# Minibinder design against an AbiTii domain-containing protein

This site mixes two kinds of chemistry. Its helices present leucine, isoleucine and phenylalanine side chains among acidic and other polar groups, so a binder has to cover greasy surface without leaving nearby charges stranded. The target is an AbiTii domain-containing protein from an unclassified Pseudanabaena, and the sequence may represent just one domain.

Target sequence: MLDAHSFDTVLLALESEPPAEALDEIGNGIRSGSLSDALLKLHDFAQANGQTALSQWAIAELNGYATDVTYPSYRTVSLQYFDSSGQAISSLSEPYGSWPLLNGVQILELHIKYGLTLKLPPEILDFLSQACDRKVFGGHVSPNQIEQLIAAIRTEAINQLKAL

Starting minibinder, 66 residues: PPRLDVDRPASAVVPLRLKRLYGVKFELIEIDGELVLEGEVVVNGQRYLVHYYVEAQRIRAYRLPN

Folding the sequences together gives this model.
Amino acid sequence: MLDAHSFDTVLLALESEPPAEALDEIGNGIRSGSLSDALLKLHDFAQANGQTALSQWAIAELNGYATDVTYPSYRTVSLQYFDSSGQAISSLSEPYGSWPLLNGVQILELHIKYGLTLKLPPEILDFLSQACDRKVFGGHVSPNQIEQLIAAIRTEAINQLKAL
Amino acid sequence: PPRLDVDRPASAVVPLRLKRLYGVKFELIEIDGELVLEGEVVVNGQRYLVHYYVEAQRIRAYRLPN
């Protein structure tokens, strides 16, 4: 008996593309549904139709970008830095507040309600602490920033779909 | 205790397709400070508890008693 029915084999097969859905359903999902579901369907459609750049873009947005990869400019968000008491350090926002948020859309959707606190490298925290003469404990991406990023990704997906 | 059967890297495609193709209903939980999607799936009559570690992009699956 082949081991084709083991769960490990199922998981490996799930990385492979199933047949694509109709284009108009994908567009509707981009506008009003779960963006992660829509990006997967867009990826499946693009791969089935030989549209490699669109396929690669959709999967990159879904999974997230590595730090050494070129990422779209709309991935830049504003961080609010805070000290040990959770108090905002507003003097850092203008010079150092622009950061790439490279998490995949599935993760972004989990953080819509409360935002996302980023774990910054210690060397970055040390630099920021010296710059403002206060101990910086972290940076926070607000729910509004995450919603704006999701909206930008929806807009880009629609633009990519129209260019087909 | 459930027996660990699978522990491997997995992209975000995997939980999305488990939901779509196998009807898995994921709940968001927290394990040791990590966000985890937890669900149950049946494959060839064997029940599995699935934990997808969203940030680590890693899946663990445990065999459940039938």
């Amino acid at each position: 008996m082949l081991d084709a029915h083991s769960f490990d084999t199922v998981l490996l097969a799930l990385e492979s593309e199933p047949p694509a859905e109709a284009l108009d359903e994908i567009g509707n999902g981009i506008r009003s549904g779960s963006l992660s579901d829509a990006l997967l369907k867009l990826h499946d459609f693009a791969q089935a139709n030989g549209q490699t750049a669109l396929s690669q873009w959709a999967i990159a947005e879904l999974n997230g970008y590595a730090t050494d990869v070129t990422y779209p400019s709309y991935r830049t968000v504003s961080l609010q830095y805070f000290d040990s008491s959770g108090q905002a350090i507003s003097s850092l926002s203008e010079p150092y507040g622009s950061w790439p948020l490279l998490n995949g859309v599935q993760i972004l959707e989990l953080h819509i309600k409360y935002g996302l606190t980023l774990k910054l490298p210690p060397e970055i925290l040390d630099f920021l602490s010296q710059a403002c003469d206060r101990k910086v404990f972290g940076g926070h991406v607000s729910p509004n920033q995450i919603e704006q990023l999701i909206a930008a990704i929806r807009t880009e997906a629609i633009n990519q779909l129209k260019a087909l | 205790p459930p027996r660990l059967d699978v522990d491997r890297p997995a992209s975000a495609v995997v939980p999305l397709r488990l939901k779509r193709l196998y009807g898995v209903k994921f709940e968001l939980i927290e394990i040791d400070g990590e966000l985890v999607l937890e669900g149950e799936v049946v494959v060839n009559g064997q029940r599995y508890l699935v934990h997808y570690y969203v940030e680590a992009q890693r899946i663990r699956a445990y065999r459940l008693p039938n």

All structures and binding outcomes here come from computation, with nothing measured. Mutations always refer to the binder. Each variant is built on and compared with the current lead, initially the starting design.

## 1. R20Y + Y22M

With R20Y + Y22M, predicted binding is reduced. In helix 1 of the lead, R20 forms salt bridges with target E21 and D44, and Y22 rests against target V10. The variant cannot be placed reliably. Tyrosine cannot supply arginine's charge, a plausible cost, though the methionine may also contribute.

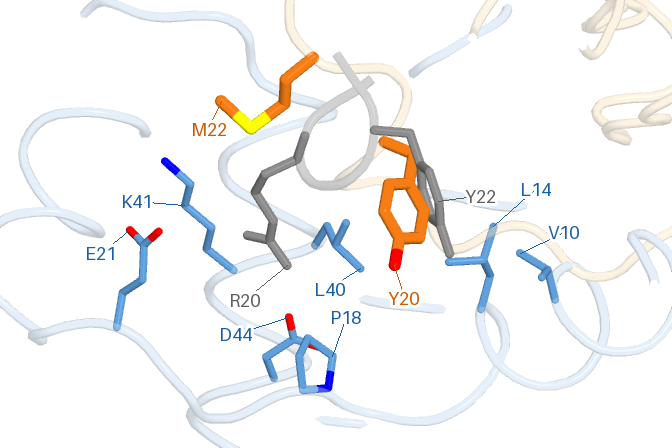
R20Y + Y22M overlaid on the earlier pose near target V10, E21 and D44, with old side chains gray, new ones orange and target residues blue. Here and below, any dashes link polar atoms that lie close in one sampled model; the discussion ignores those that don't recur across predictions.

## 2. S11D + Y22F

S11D + Y22F is expected to enhance affinity and becomes the current lead. Loop residue 11 trades its hydrogen bonds with target E15 for one with target N63, whose amide suits an aspartate partner. Binder R8 picks up a salt bridge to target E15. F22 keeps the contact with target V10, which needs no hydroxyl. Either mutation could account for the gain.

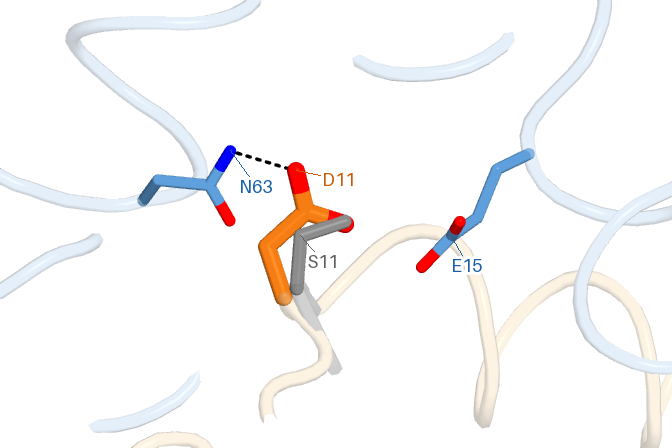
S11D with target E15 and N63.

## 3. P9V + N44D

P9V + N44D is expected to be a much weaker binder, and its position on the target is uncertain. In the lead, P9 in strand 1 only grazes target E15, as loop residue N44 does target H5. Such faint contacts do not explain the loss, although proline may help shape the backbone.

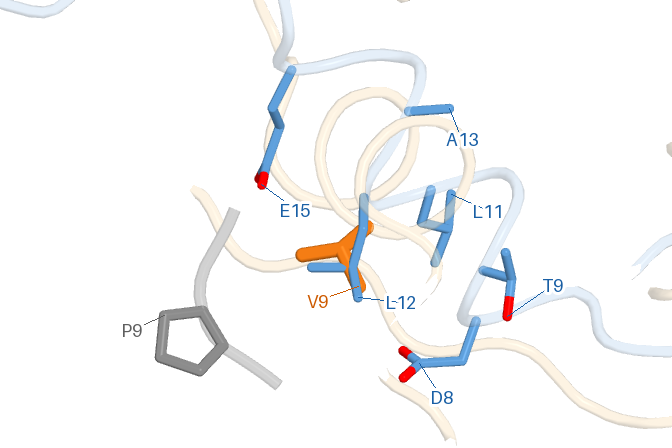
P9V superimposed on the earlier pose, near target D8, L11, L12 and E15.

## 4. N44L + Y52L

Predicted binding is reduced for N44L + Y52L. Position 44 stays peripheral, brushing target S6 instead of H5, while position 52 in strand 4 loses its faint contact with target Q106. Binder V43 gains target V10, but binder V14 loses target E15. Neither leucine finds a hydrophobic partner on the target, and the cause of the decline is unclear.

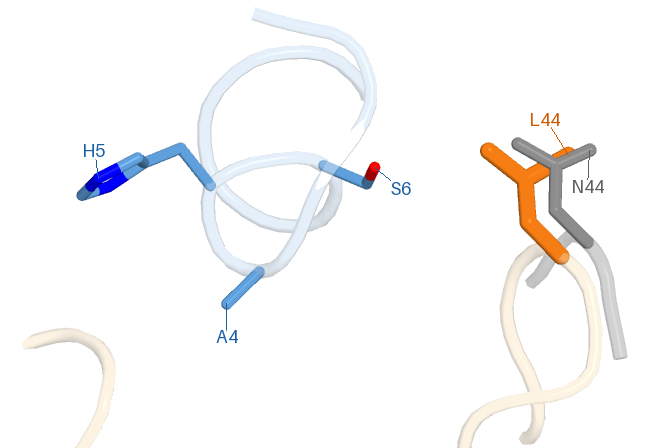
N44L beside target A4, H5 and S6.

## 5. R8H + R20Y

R8H + R20Y is expected to reduce affinity sharply. The lead's R8, in strand 1, pairs with target D8 and E15 and lies against target L11, while R20 pairs with target E21 and D44. No dependable complex emerges. Removing both positive charges from an acidic surface is a likely cause.

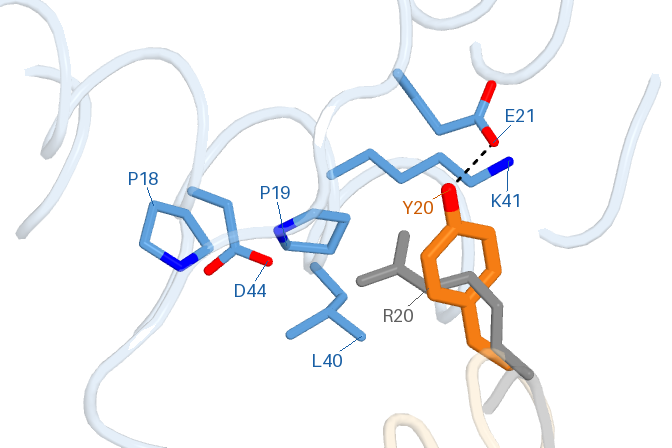
R20Y with target E21, L40, K41 and D44.

## 6. E55R + I59G

For E55R + I59G, predicted binding is greatly reduced. Loop residue E55 only skims target I107 in the lead, whereas binder I59 in strand 5 covers target L11. The variant has no trustworthy placement. Glycine removes that hydrophobic cover and may loosen the strand, though the charge reversal could matter too.

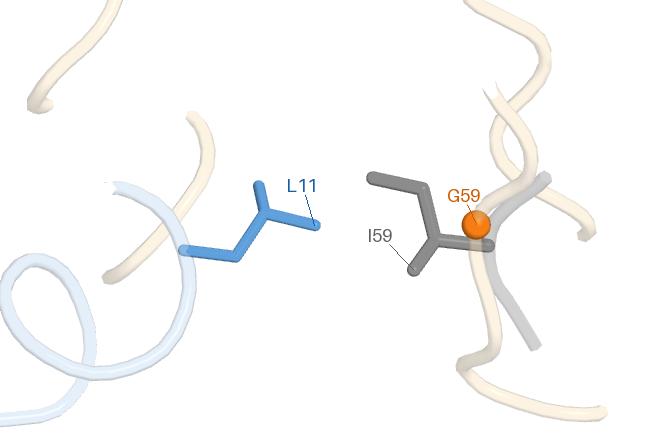
I59G laid onto the earlier pose beside target L11.

## 7. Y52M + V54A

Y52M + V54A is expected to be a far weaker binder. The lead's loop residue V54 sits against target I107 and L110, with Y52 lightly touching target Q106. The variant's binding geometry is unresolved. Alanine may be too short to cover this hydrophobic patch, but its effect cannot be separated from the loss of tyrosine.

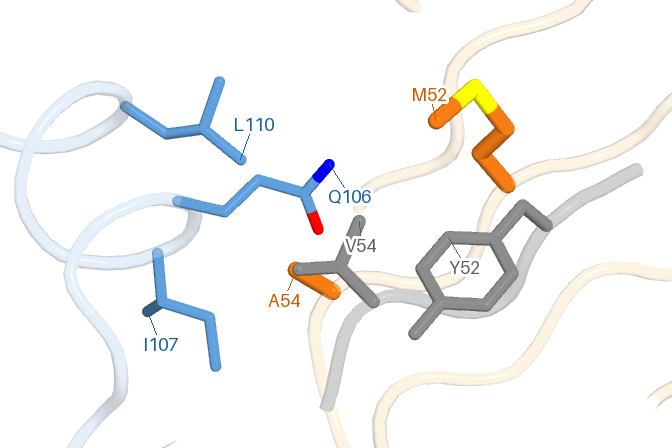
Y52M + V54A on the earlier pose, with target Q106, I107 and L110.

## 8. A10V + H51F

A10V + H51F is expected to reduce affinity. Loop position 10 remains at the fringe of target E15, and position 51 in strand 4 has no lasting target contact before or after. Binder D5 gains a hydrogen bond to the backbone of target F7, and binder V43 reaches target V10. These contacts leave the decline unexplained.

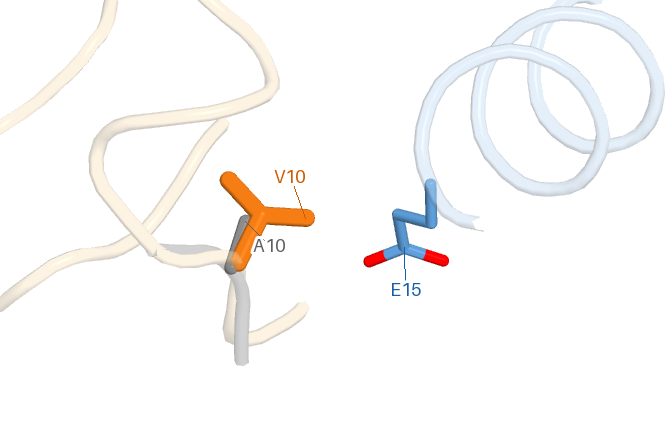
A10V next to target E15.

## 9. V13M + L18I

V13M + L18I leaves predicted binding essentially unchanged and is not carried forward. In helix 1, M13 extends beyond target L40 to H43 and I59, while position 18 shifts from target L14 to F7 and L11. Among other rearrangements, binder D11 loses its hydrogen bond to target N63. Gains and losses may cancel.

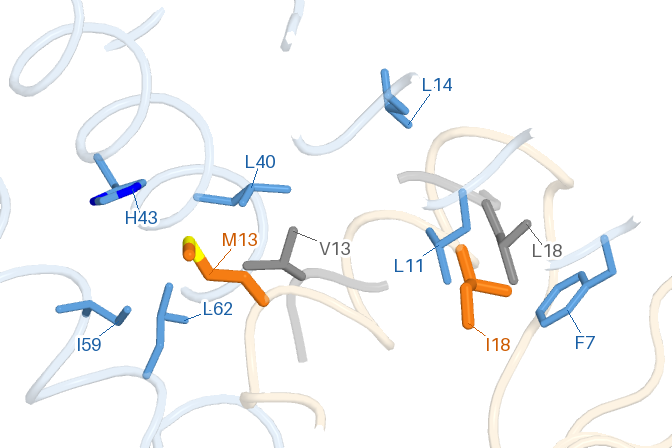
V13M + L18I among target F7, L11, L14, L40, H43 and I59.

## 10. D5E + A61P

Predicted binding is much reduced by D5E + A61P, and the model cannot settle on a complex. In the lead, A61 in strand 5 lies against target F7, which D5 in strand 1 just reaches. Proline lacks the backbone NH used in strand pairing, making it a likelier culprit than the conservative acid swap.

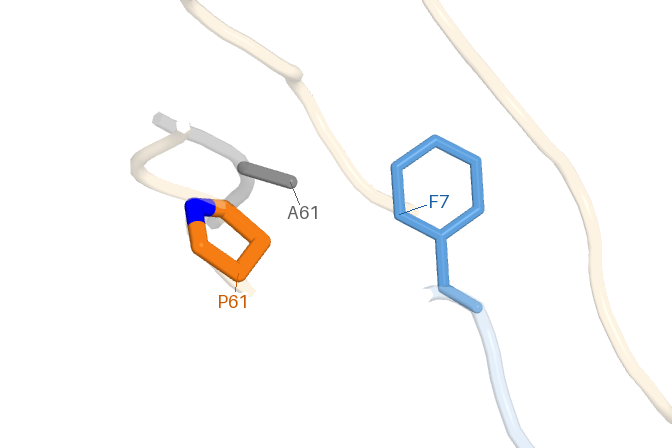
A61P superimposed on the earlier pose at target F7.

## 11. Y48K + Y52H

Y48K + Y52H is expected to be a much weaker binder. Both sites lie in strand 4, where the lead's Y48 helps enclose target F7 and Y52 grazes target Q106. The variant's placement is unreliable. Lysine is probably a poor substitute in a nonpolar enclosure, although every variant replacing Y52 also fares worse.

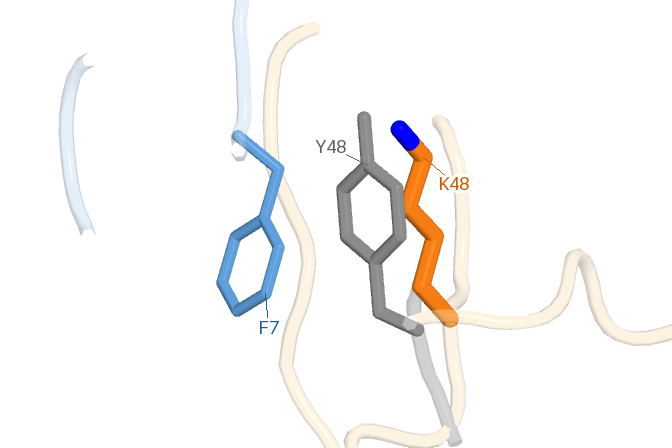
Y48K overlaid on the earlier pose beside target F7.

## 12. L16F + L21W

L16F + L21W is expected to reduce affinity substantially. In helix 1 of the lead, L16 nestles among target S36, L40 and L62, while L21 sits at the edge of target L14. No credible binding arrangement is found. Either larger ring could crowd the helix away from the target.

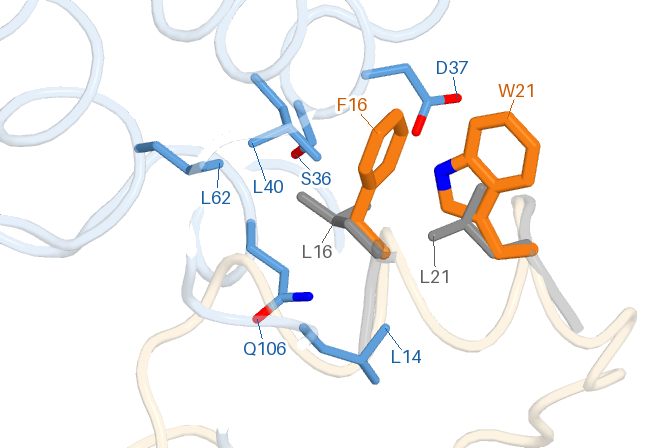
L16F + L21W on the earlier pose, near target L14, S36, L40 and L62.

## 13. D11T + V13Y

With D11T + V13Y, predicted binding is strongly reduced and the complex is poorly defined. The lead's D11 hydrogen-bonds to target N63, and V13 touches target L40. Since methionine is accommodated at position 13, tyrosine may be too broad or rigid there. Losing the aspartate may also hurt.

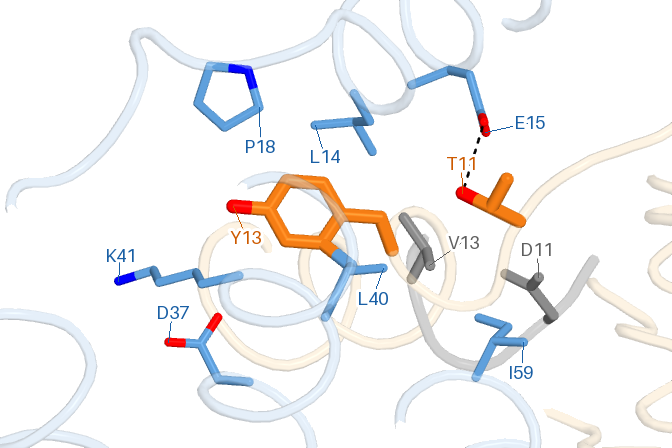
D11T + V13Y with target L14, E15, L40 and I59.

## 14. L21P + L28W

L21P + L28W is expected to be a far weaker binder, with no reliable position on the target. L21 has only marginal contact with target L14 in the lead, and L28 in strand 2 meets target L110. Proline could disrupt helix 1, and tryptophan could overfill the space beside target L110.

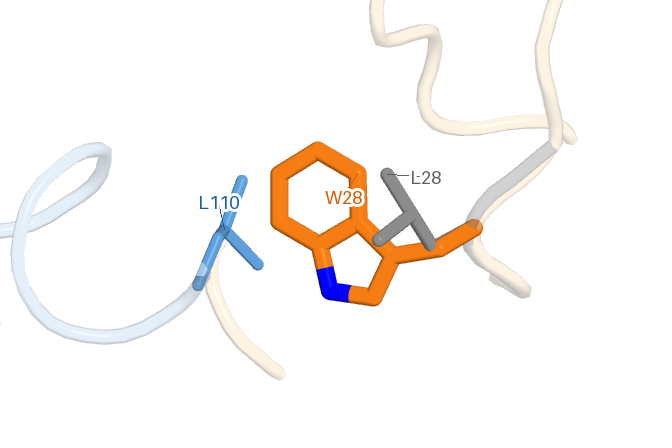
L28W laid onto the earlier pose next to target L110.

## 15. R8Y + V54F

Predicted binding is improved by R8Y + V54F, which becomes the current lead. Y8 gives up the salt bridges to target D8 and E15, but hydrogen-bonds to target D8 and lies against it and target L11. A positive charge therefore seems dispensable here. Position 54 shifts from target I107 and L110 to Q106 and I107.

Binder L16 also gains target Q106 and binder R20 gains target L40, while binder D11 loses its hydrogen bond to target N63. The rings may cover the surface better, but neither is tested alone.

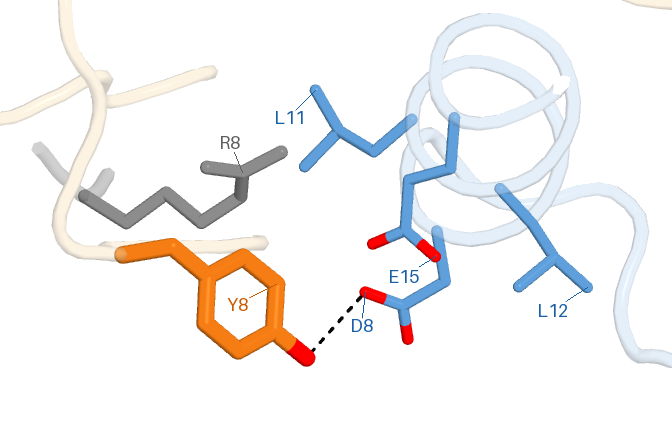
R8Y with target D8, L11, L12 and E15.

## 16. L16Y + K19G

L16Y + K19G is expected to reduce affinity greatly. The lead's L16 fits among target S36, L40, L62 and Q106, and K19 forms a salt bridge with target D37. The variant cannot be positioned with confidence. Tyrosine may crowd the pocket, while glycine removes a charge pair and tends to destabilize helices.

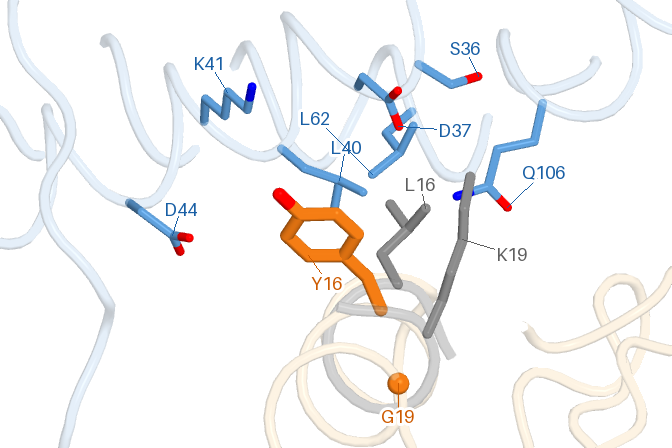
L16Y + K19G near target S36, D37, L40, L62 and Q106.

## 17. L16F + E30L

L16F + E30L is expected to be a much weaker binder, and its placement is uncertain. Leucine removes the salt bridge between E30 in strand 2 and target K119, and phenylalanine enlarges the side chain facing target L40 and L62. Every aromatic tried at position 16 accompanies a large decline, suggesting limited room, though each comes with another mutation.

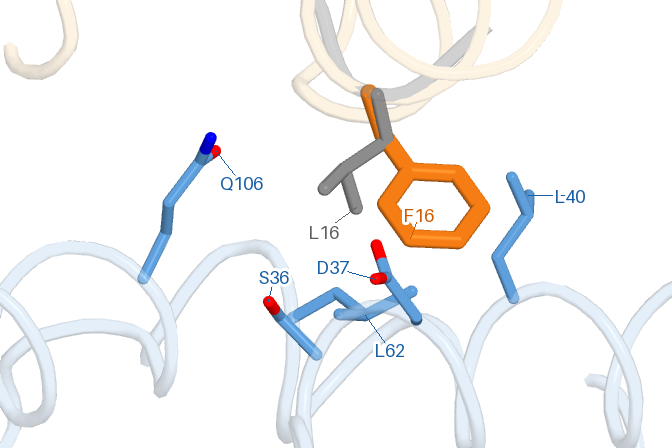
L16F on the earlier pose, among target S36, L40, L62 and Q106.

## 18. V13L + L21R

V13L + L21R is expected to be a stronger binder and becomes the current lead. L13 keeps target L40 and adds H43, I59 and L62. R21 lays its aliphatic stem against target L14 and forms a salt bridge with target E17. Binder R17 loses its hydrogen bond to the backbone of target L14, and binder F22 also loses touch with that leucine.

Both new side chains appear to suit their surroundings. However, methionine makes similar contacts at position 13 in a variant with no net gain, so leucine cannot take sole credit.

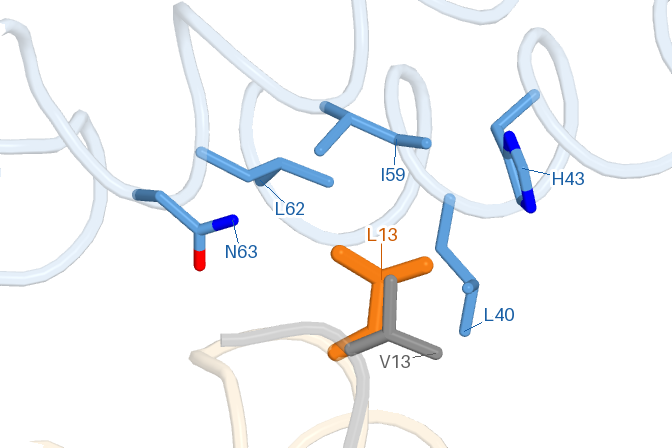
V13L with target L40, H43, I59, L62 and N63.

## The final design

The best design overall carries R8Y + S11D + V13L + L21R + Y22F + V54F. It is expected to be a far stronger binder than the start, and its interface is modelled with confidence.

Final sequence: PPRLDVDYPADALVPLRLKRRFGVKFELIEIDGELVLEGEVVVNGQRYLVHYYFEAQRIRAYRLPN

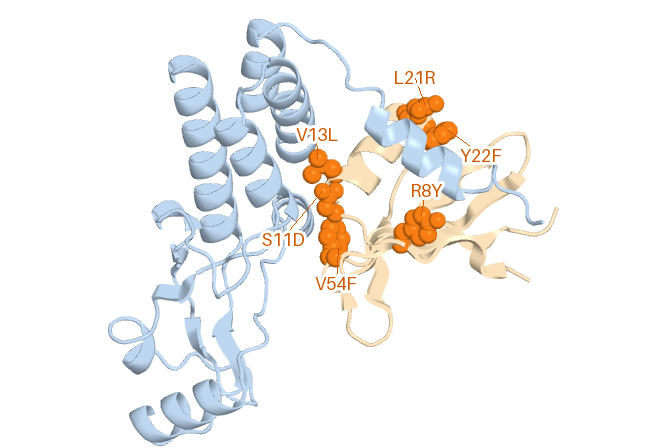
The final complex, with the target pale blue, the binder pale orange and side chains that differ from the start as orange spheres.

## What this target wants

The predictions favor hydrophobic cover bordered by matched charges. Binder helix 1 places leucines at 13 and 16 against target L40 and L62, with L18 on target F7 and L14, and F22 on target V10. Its basic residues meet the target's acids: R17 and R20 with D44, K19 with D37, and R21 with E17. Binder D11 and A12 sit against target N63.

On the sheet, binder V6, V41, Y48, V50 and A61 surround target F7, while binder Y8 and I59 cover target L11. Tyrosine at 8 also offers a hydrogen bond to target D8. Binder L28, L35 and F54 provide nonpolar cover for the patch around target I107 and L110.

Since all mutations come in pairs, the cautions are inferences. The predictions disfavor aromatics at 13 and 16, loss of charge at 19, 20 or 30, smaller side chains at 54 or 59, lysine at 48, replacement of Y52, and new prolines within the helix or strands. Added hydrophobic bulk at peripheral positions such as 10, 44 and 51 brings no predicted benefit.